# Substitutions in a minibinder against a Thermomicrobia glyoxalase-family protein

The target is a glyoxalase/bleomycin resistance protein/dioxygenase from Thermomicrobia.

Target sequence: MATIQPILHVPDVDATLRYYRDVLDFTVDYVLPDETGRTIHAELNWRGADLMLAPTDTLSPVARSLLGAGVILYLTDPNGDIDTFYECVRERGAQIVDPIKTQEWGHRTFTVSDPDGYRLMFAAPVQEPGPSVVAD

Starting binder sequence: SEAARLERMVARFEDLMRLLYRLMADPGATPEDLKRAMRENRDLYGPAGEELDAIVGDPNATKEDLYLISRRAFRALRAKLARVRAQ

Folding the sequences together gives this model.
């Protein structure tokens, strides 16, 4: 089965991996430091979804100015409850760009922006199908 | 043991990845600089050796293309070590 492993280029891989670990509950699966101890490659995981980090040093100036442009990482936990996760993430100070809500396709979702502007949309299916809007 | 041999290969590939990263970050470095390092370490690429030969011979391969293939081969080697350790 084919999979996707996005590579996010960031100015400071060590700072980013701490943020993803401590604020967004990613696990850190692998770290490759250079000879000075600075991280030049990291592999992270959120509930089975893989993500990689690399330094922006290798990008052109144009690419460095456009980090994350046109991309949203949609991370789904098909068996999870993300409402509690949302509250933890918000309390830890994540930049919430779309608060949690029920989407028309039956997912609870919220979206954060990381410190470098990458957008992550976290999702889980509701227990019952479809959105339920209670009108007052 | 197979695990010990794979551990030594992983350590060598880590050193290769550090070198390739420095070449990626160096605006004066060319794809040929990466190709040279990759050819010198061909044995580390295992099943990806034919893919390595093809891309090293491709005059249009970019530094990014070469680094990406090396990253994939490195992950594959580490996955193999993990499987052997789990036995």
């Amino acid at each position: 089965m084919a999979t996707i492993q996005p590579i996010l280029h960031v100015p400071d891989v060590d700072a980013t991996l701490r943020y993803y670990r401590d604020v967004l509950d990613f696990t850190v699966d692998y770290v490759l430091p250079d000879e000075t101890g600075r991280t030049i490659h990291a592999e992270l995981n959120w509930r089975g979804a893989d993500l990689m980090l690399a330094p922006t040093d290798t990008l052109s100036p144009v690419a460095r100015s456009l980090l994350g442009a046109g991309v949203i990482l949609y991370l789904t936990d098909p068996n999870g409850d993300i409402d509690t996760f949302y509250e933890c993430v918000r309390e830890r100070g994540a930049q919430i760009v779309d608060p949690i809500k029920t989407q028309e396709w039956g997912h609870r979702t919220f979206t954060v922006s990381d410190p470098d502007g990458y957008r992550l949309m976290f999702a889980a299916p509701v227990q019952e199908p479809g959105p339920s809007v209670v009108a007052d | 043991s197979e695990a010990a041999r794979l551990e030594r290969m992983v350590a060598r590939f880590e050193d290769l990845m550090r070198l390739l990263y420095r070449l990626m970050a160096d605006p004066g470095a060319t794809p040929e600089d990466l190709k040279r390092a990759m050819r010198e370490n061909r044995d580390l690429y295992g099943p990806a050796g034919e893919e390595l030969d093809a891309i090293v011979g491709d005059p249009n391969a970019t530094k990014e293309d070469l680094y990406l293939i090396s990253r994939r081969a490195f992950r594959a080697l580490r996955a193999k070590l993990a499987r052997v350790r789990a036995q």

All structures and binding effects here are computed rather than measured, and they may be mistaken.

## Variant 1: Y21H

Y21H appears to have no effect on predicted binding to the target. In helix 1 of the binder, Y21 lies against target I40, P55, D57 and T58 and forms a hydrogen bond with D57. Histidine keeps that bond and the packing against I40 and P55, which suggests that a smaller polar ring can do much the same job. The starting design remains the template, the best design so far and the one on which the next substitution is made.

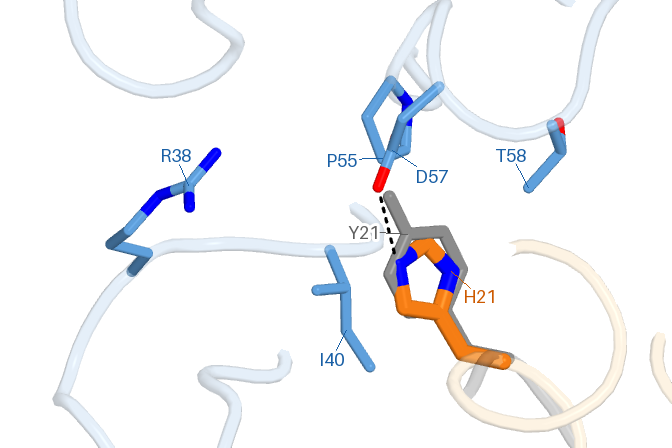
Binder Y21H, with the old side chain in gray, the new one in orange, and target R38, I40, P55, D57 and T58 in blue. The close-ups each come from a single predicted structure, whose polar contacts are dashed; the text goes by what most predictions agree on, which may be fewer bonds.

## Variant 2: R78F

The expected effect of R78F on affinity is detrimental. R78, in binder helix 4, rests against target Y30 and forms a salt bridge with target E43, both on strands. Phenylalanine still meets Y30 but has no charge to offer E43. The lost ion pair is the likely cost, and an aromatic neighbor for Y30 does not seem to repay it. The template keeps R78.

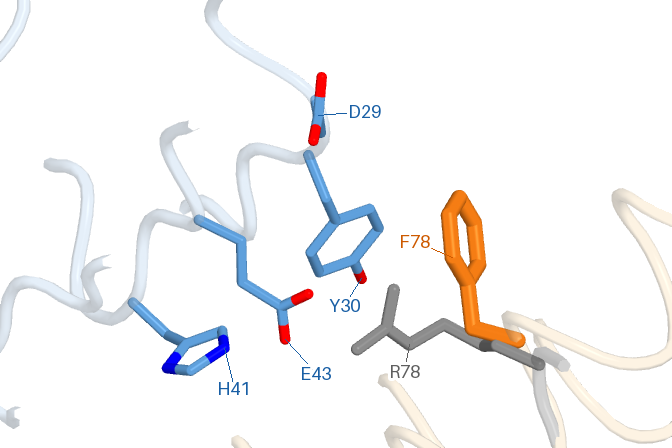
Binder R78F with target D29, Y30, H41 and E43.

## Variant 3: R22N

Our model estimates that R22N leaves binding about the same. The salt bridge from R22 in binder helix 1 to the target loop residue E35 becomes a hydrogen bond from asparagine, and binder Y21 loses touch with target T58. A neutral polar partner seems to serve E35 about as well as a charged one. With no gain, the substitution is not carried forward.

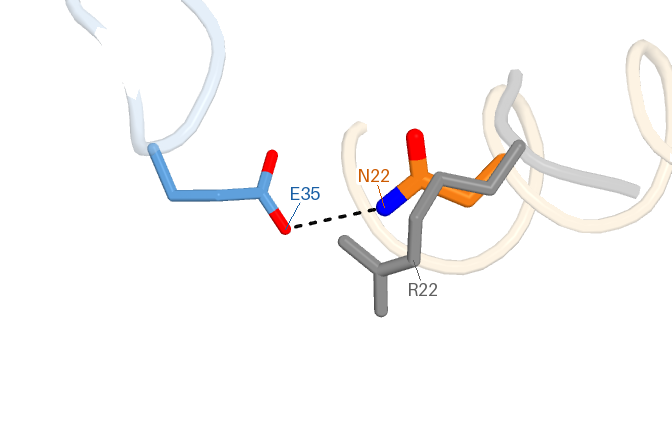
Binder R22N beside target E35.

## Variant 4: Y21K

For this binder, Y21K is predicted to hinder binding severely. Lysine retains the tyrosine's contact with target I40 but gives up P55, D57 and T58, including the hydrogen bond to D57. Binder R18 picks up a contact with I40. Although lysine could in principle pair with the acidic D57, no salt bridge forms in the model. Since histidine is tolerated, the position probably needs a flat ring that spans I40 and P55. Y21 stays.

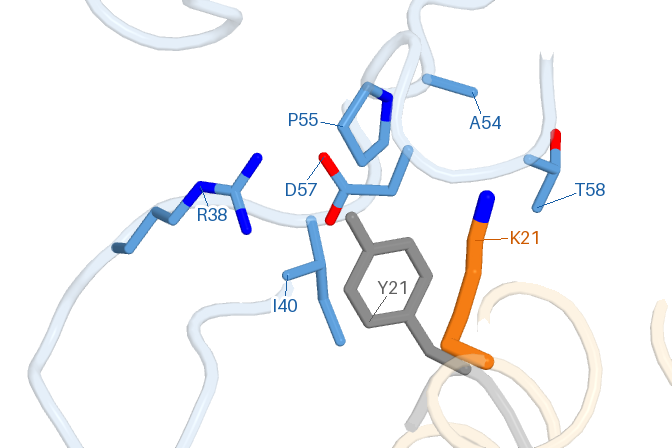
Binder Y21K among target R38, I40, A54, P55, D57 and T58.

## Variant 5: R18F

In this binder, R18F sharply reduces computed binding. R18, in binder helix 1, donates a hydrogen bond to the backbone of target P33 and lies along D34. Phenylalanine loses the bond and sits against target D34 and E35, while binder Y21 loses its contact with target T58. A bulky, rigid, nonpolar ring may fit poorly against this acidic loop, so the missing bond need not be the main cause. The template is unchanged.

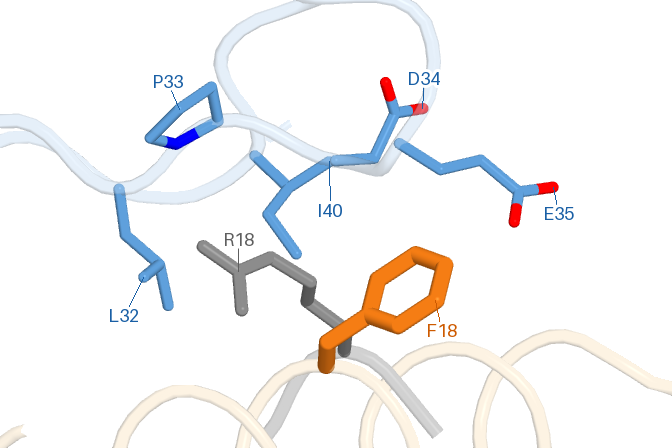
Binder R18F with target L32, P33, D34, E35 and I40.

## Variant 6: R78I

If R78I is introduced, the predicted verdict for binding is impairment. Isoleucine preserves the contact with target Y30 and drops the salt bridge to target E43, just as phenylalanine does. An aliphatic and an aromatic side chain now give the same result, strengthening the inference that the charge matters here. R78 is retained.

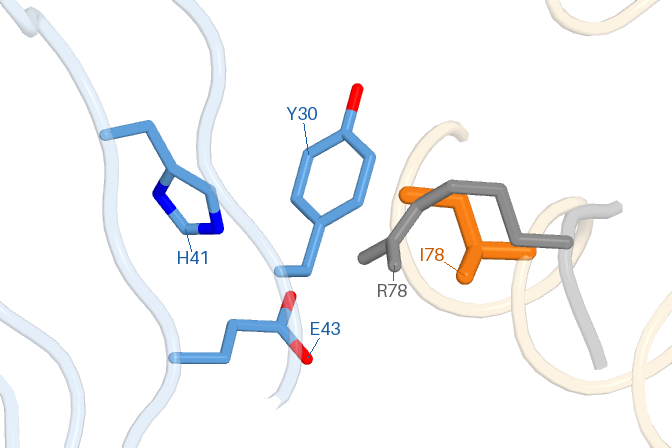
Binder R78I near target Y30, H41 and E43.

## Variant 7: M24Y

M24Y appears to improve modelled binding to the target. Both methionine and tyrosine at this helix 1 position touch T58, in a target loop. Elsewhere, binder Y21 loses its contact with T58 and binder R71 its contact with target I7. No new partner accounts for the gain, though a broad, rigid ring may cover T58 better than a flexible methionine. The M24Y variant becomes the template.

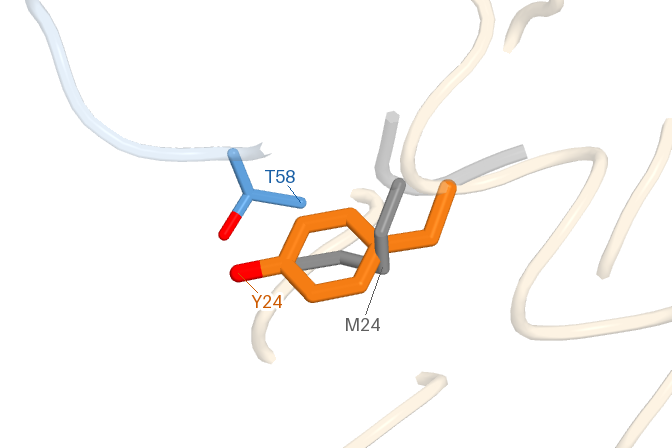
Binder M24Y beside target T58.

## Variant 8: E14H

The computed effect of E14H on affinity is strongly detrimental. E14, in binder helix 1, forms a hydrogen bond with target Y30 and leans on L32, and histidine does both as well. The differences lie elsewhere: binder Y24 gains a hydrogen bond to target T58, and binder R75 gains a salt bridge to target D50 while losing its packing against E43 and M52. These mixed shifts do not readily explain so large a drop. E14 stays.

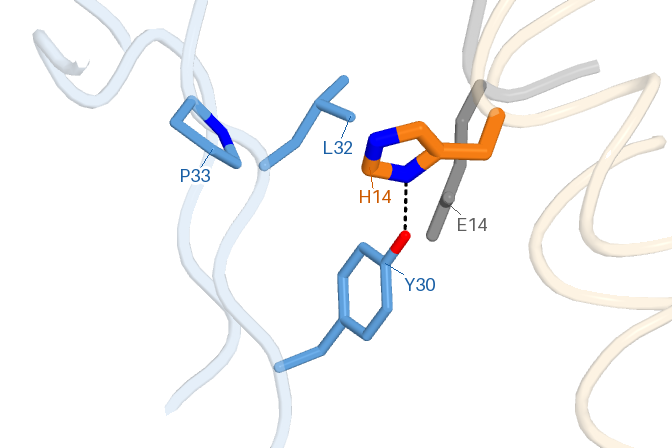
Binder E14H with target Y30, L32 and P33.

## Variant 9: R78Y

Our model estimates that R78Y greatly diminishes binding. Tyrosine stays against target Y30, but its hydroxyl does not replace the arginine's salt bridge to target E43. Each uncharged replacement at this position loses that pairing and fares worse. The contacts do not show why tyrosine costs so much. The template keeps its arginine.

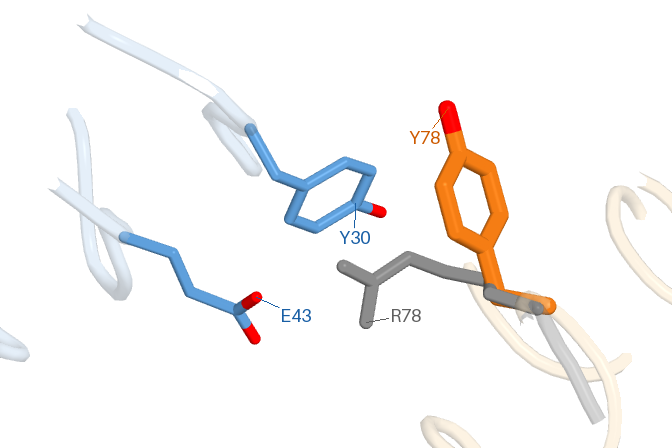
Binder R78Y near target Y30 and E43.

## Variant 10: R75Y

For this binder, R75Y is expected to hinder binding. In the template, R75 of helix 4 lies against target E43 and M52 and forms a salt bridge with E43. Tyrosine touches the same residues without the ion pair, and binder R71 regains its contact with target I7. As at binder position 78, packing alone seems a poor substitute for a positive charge beside E43. The substitution is set aside.

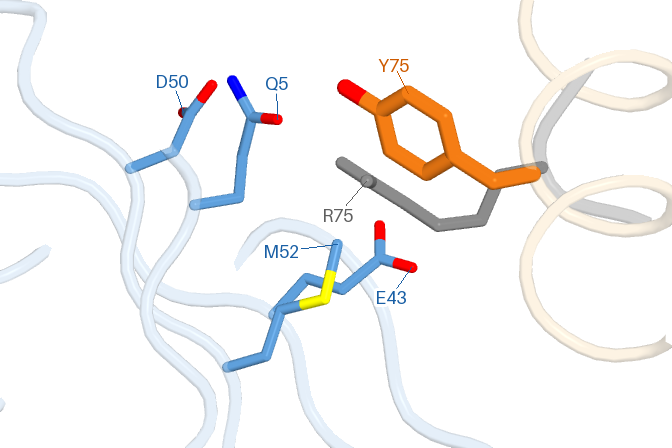
Binder R75Y among target Q5, E43, D50 and M52.

## Variant 11: E14K

In this binder, E14K reduces predicted binding. Lysine still reaches target L32 but loses the hydrogen bond to Y30, and binder R71 again touches target I7. A carboxylate is a good acceptor for a tyrosine hydroxyl, whereas a charged amine cannot accept a hydrogen bond. Histidine keeps a bond and does worse still, however, so the preference may be for glutamate's particular charge and shape. E14 is retained.

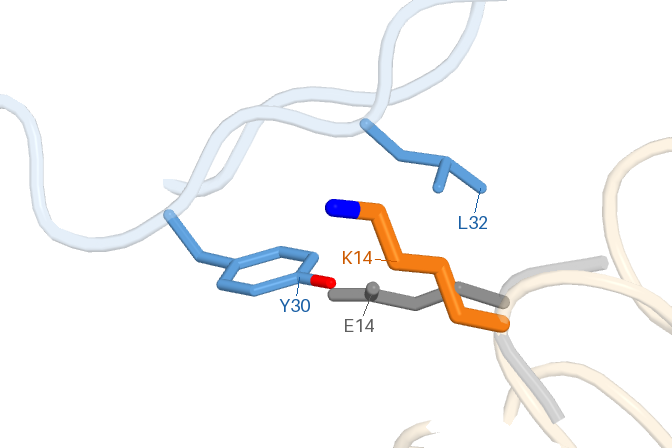
Binder E14K with target Y30 and L32.

## Variant 12: Y24A

If Y24A is introduced, the model's verdict is weaker binding. Alanine still touches target T58, and other contacts appear: binder Y21 with T58, binder A25 with target D57, and binder R71 with target I7. These do not make up for the missing ring. With tyrosine ahead of both methionine and alanine, a large surface against T58 is plausibly what counts. Y24 stays in the template.

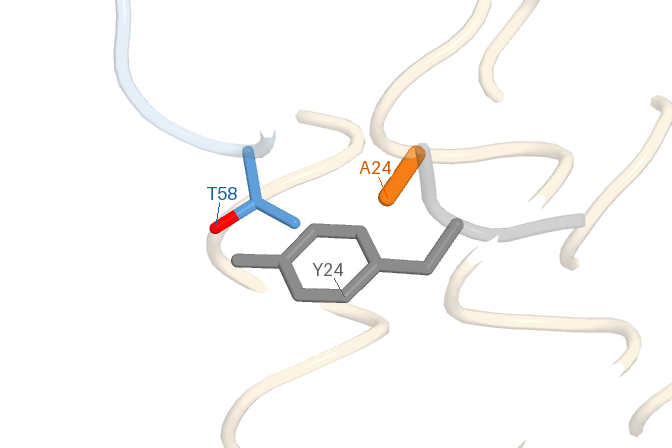
Binder Y24A beside target T58.

## Variant 13: R71L

R71L appears, in the prediction, to improve binding to the target. R71 in binder helix 4 rests against the target strand residue H41 without a salt bridge or hydrogen bond, and leucine keeps that contact. The contacts alone therefore do not explain the gain. One reading is that leucine supplies the packing without the cost of partly burying an unpaired charge. R71L joins M24Y in the template.

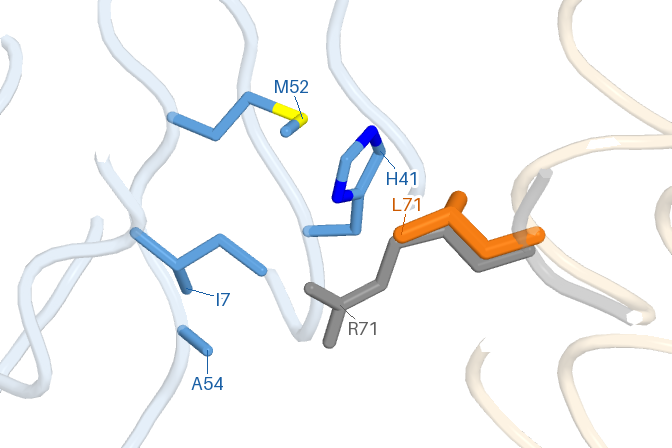
Binder R71L among target I7, H41, M52 and A54.

## Variant 14: R18I

No effect on affinity is expected from R18I. In the current template, R18 bonds to the backbone of target P33 and lies along D34 and E35. Isoleucine gives up the bond and the E35 contact, keeps D34 and reaches target L32. The backbone bond thus looks dispensable, perhaps because nonpolar contact with L32 compensates. Phenylalanine, tried on an earlier template, makes no such contact. R18 is kept.

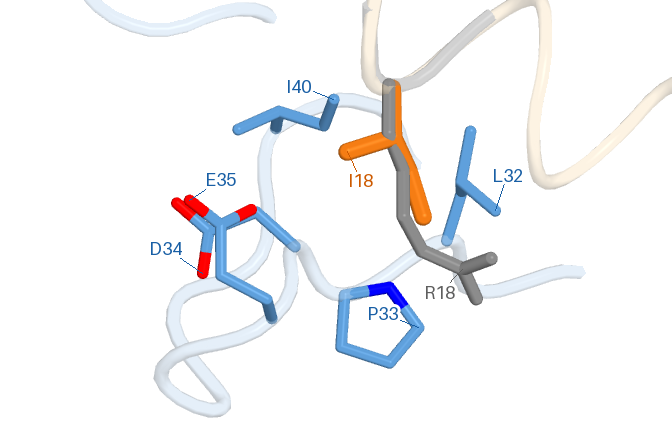
Binder R18I with target L32, P33, D34, E35 and I40.

## Variant 15: Y21H on the M24Y/R71L template

Our model estimates that Y21H does not appreciably change binding on this template. Like tyrosine, histidine sits against target I40, P55 and D57, but this time it forms no hydrogen bond to D57. Binder A25 gains a contact with that aspartate. Histidine is tolerated with or without the bond, which points to ring packing as the main contribution of this position. Y21 remains.

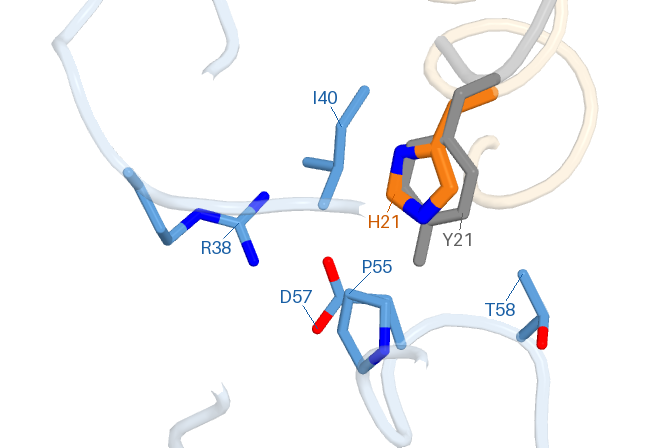
Binder Y21H among target R38, I40, P55, D57 and T58.

## Variant 16: M17Q

For this binder, M17Q is predicted to be binding-neutral. M17, in binder helix 1, only grazes target L32 and I40. Glutamine settles against L32, and binder R18 also comes into contact with L32. The added packing brings no clear benefit, suggesting that this position contributes little with either side chain. The substitution is not carried forward.

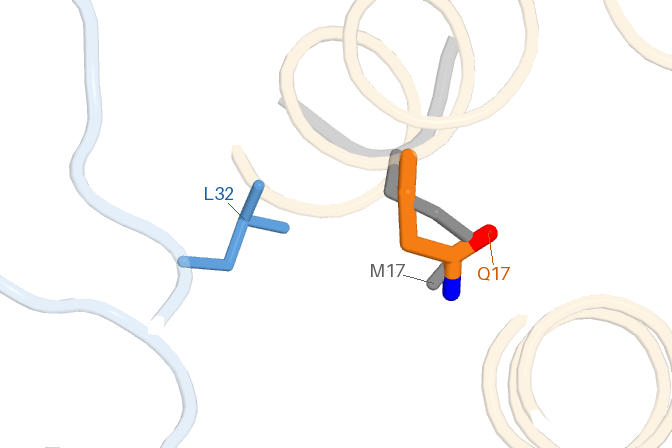
Binder M17Q beside target L32.

## The final design

The best design overall carries M24Y and R71L. Its predicted binding is far better than that of the starting design, and its interface is modelled with confidence.

Final binder sequence: SEAARLERMVARFEDLMRLLYRLYADPGATPEDLKRAMRENRDLYGPAGEELDAIVGDPNATKEDLYLISLRAFRALRAKLARVRAQ

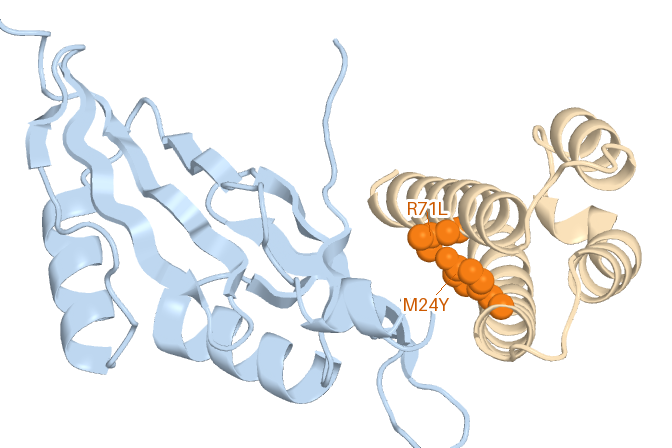
The whole final complex, with the target in pale blue, the binder in pale orange, and the substituted binder side chains Y24 and L71 as orange spheres.

## What this target wants from a binder

Along binder helix 1, the predictions favor rings at positions 21 and 24. Tyrosine or histidine at 21 covers target I40 and P55, whereas lysine is heavily penalized. Tyrosine at 24, against target T58, is preferred to methionine or alanine. At binder position 14, facing target Y30 and L32, glutamate is favored over lysine and especially over histidine.

Other helix 1 positions allow more freedom. Position 17 accepts methionine or glutamine, and position 22 accepts arginine or asparagine opposite target E35. Position 18 takes arginine or isoleucine, but the predictions strongly disfavor phenylalanine there, beside target D34 and E35.

Along binder helix 4, the predictions favor positive charge where it has an acidic partner. Arginines at 75 and 78 both pair with target E43, and every aromatic or aliphatic replacement tried at these positions weakens computed binding. At binder position 71, where arginine meets target H41 without an ion pair, leucine is preferred. Binder F74 also lies against target Y30, but no variant tests its contribution.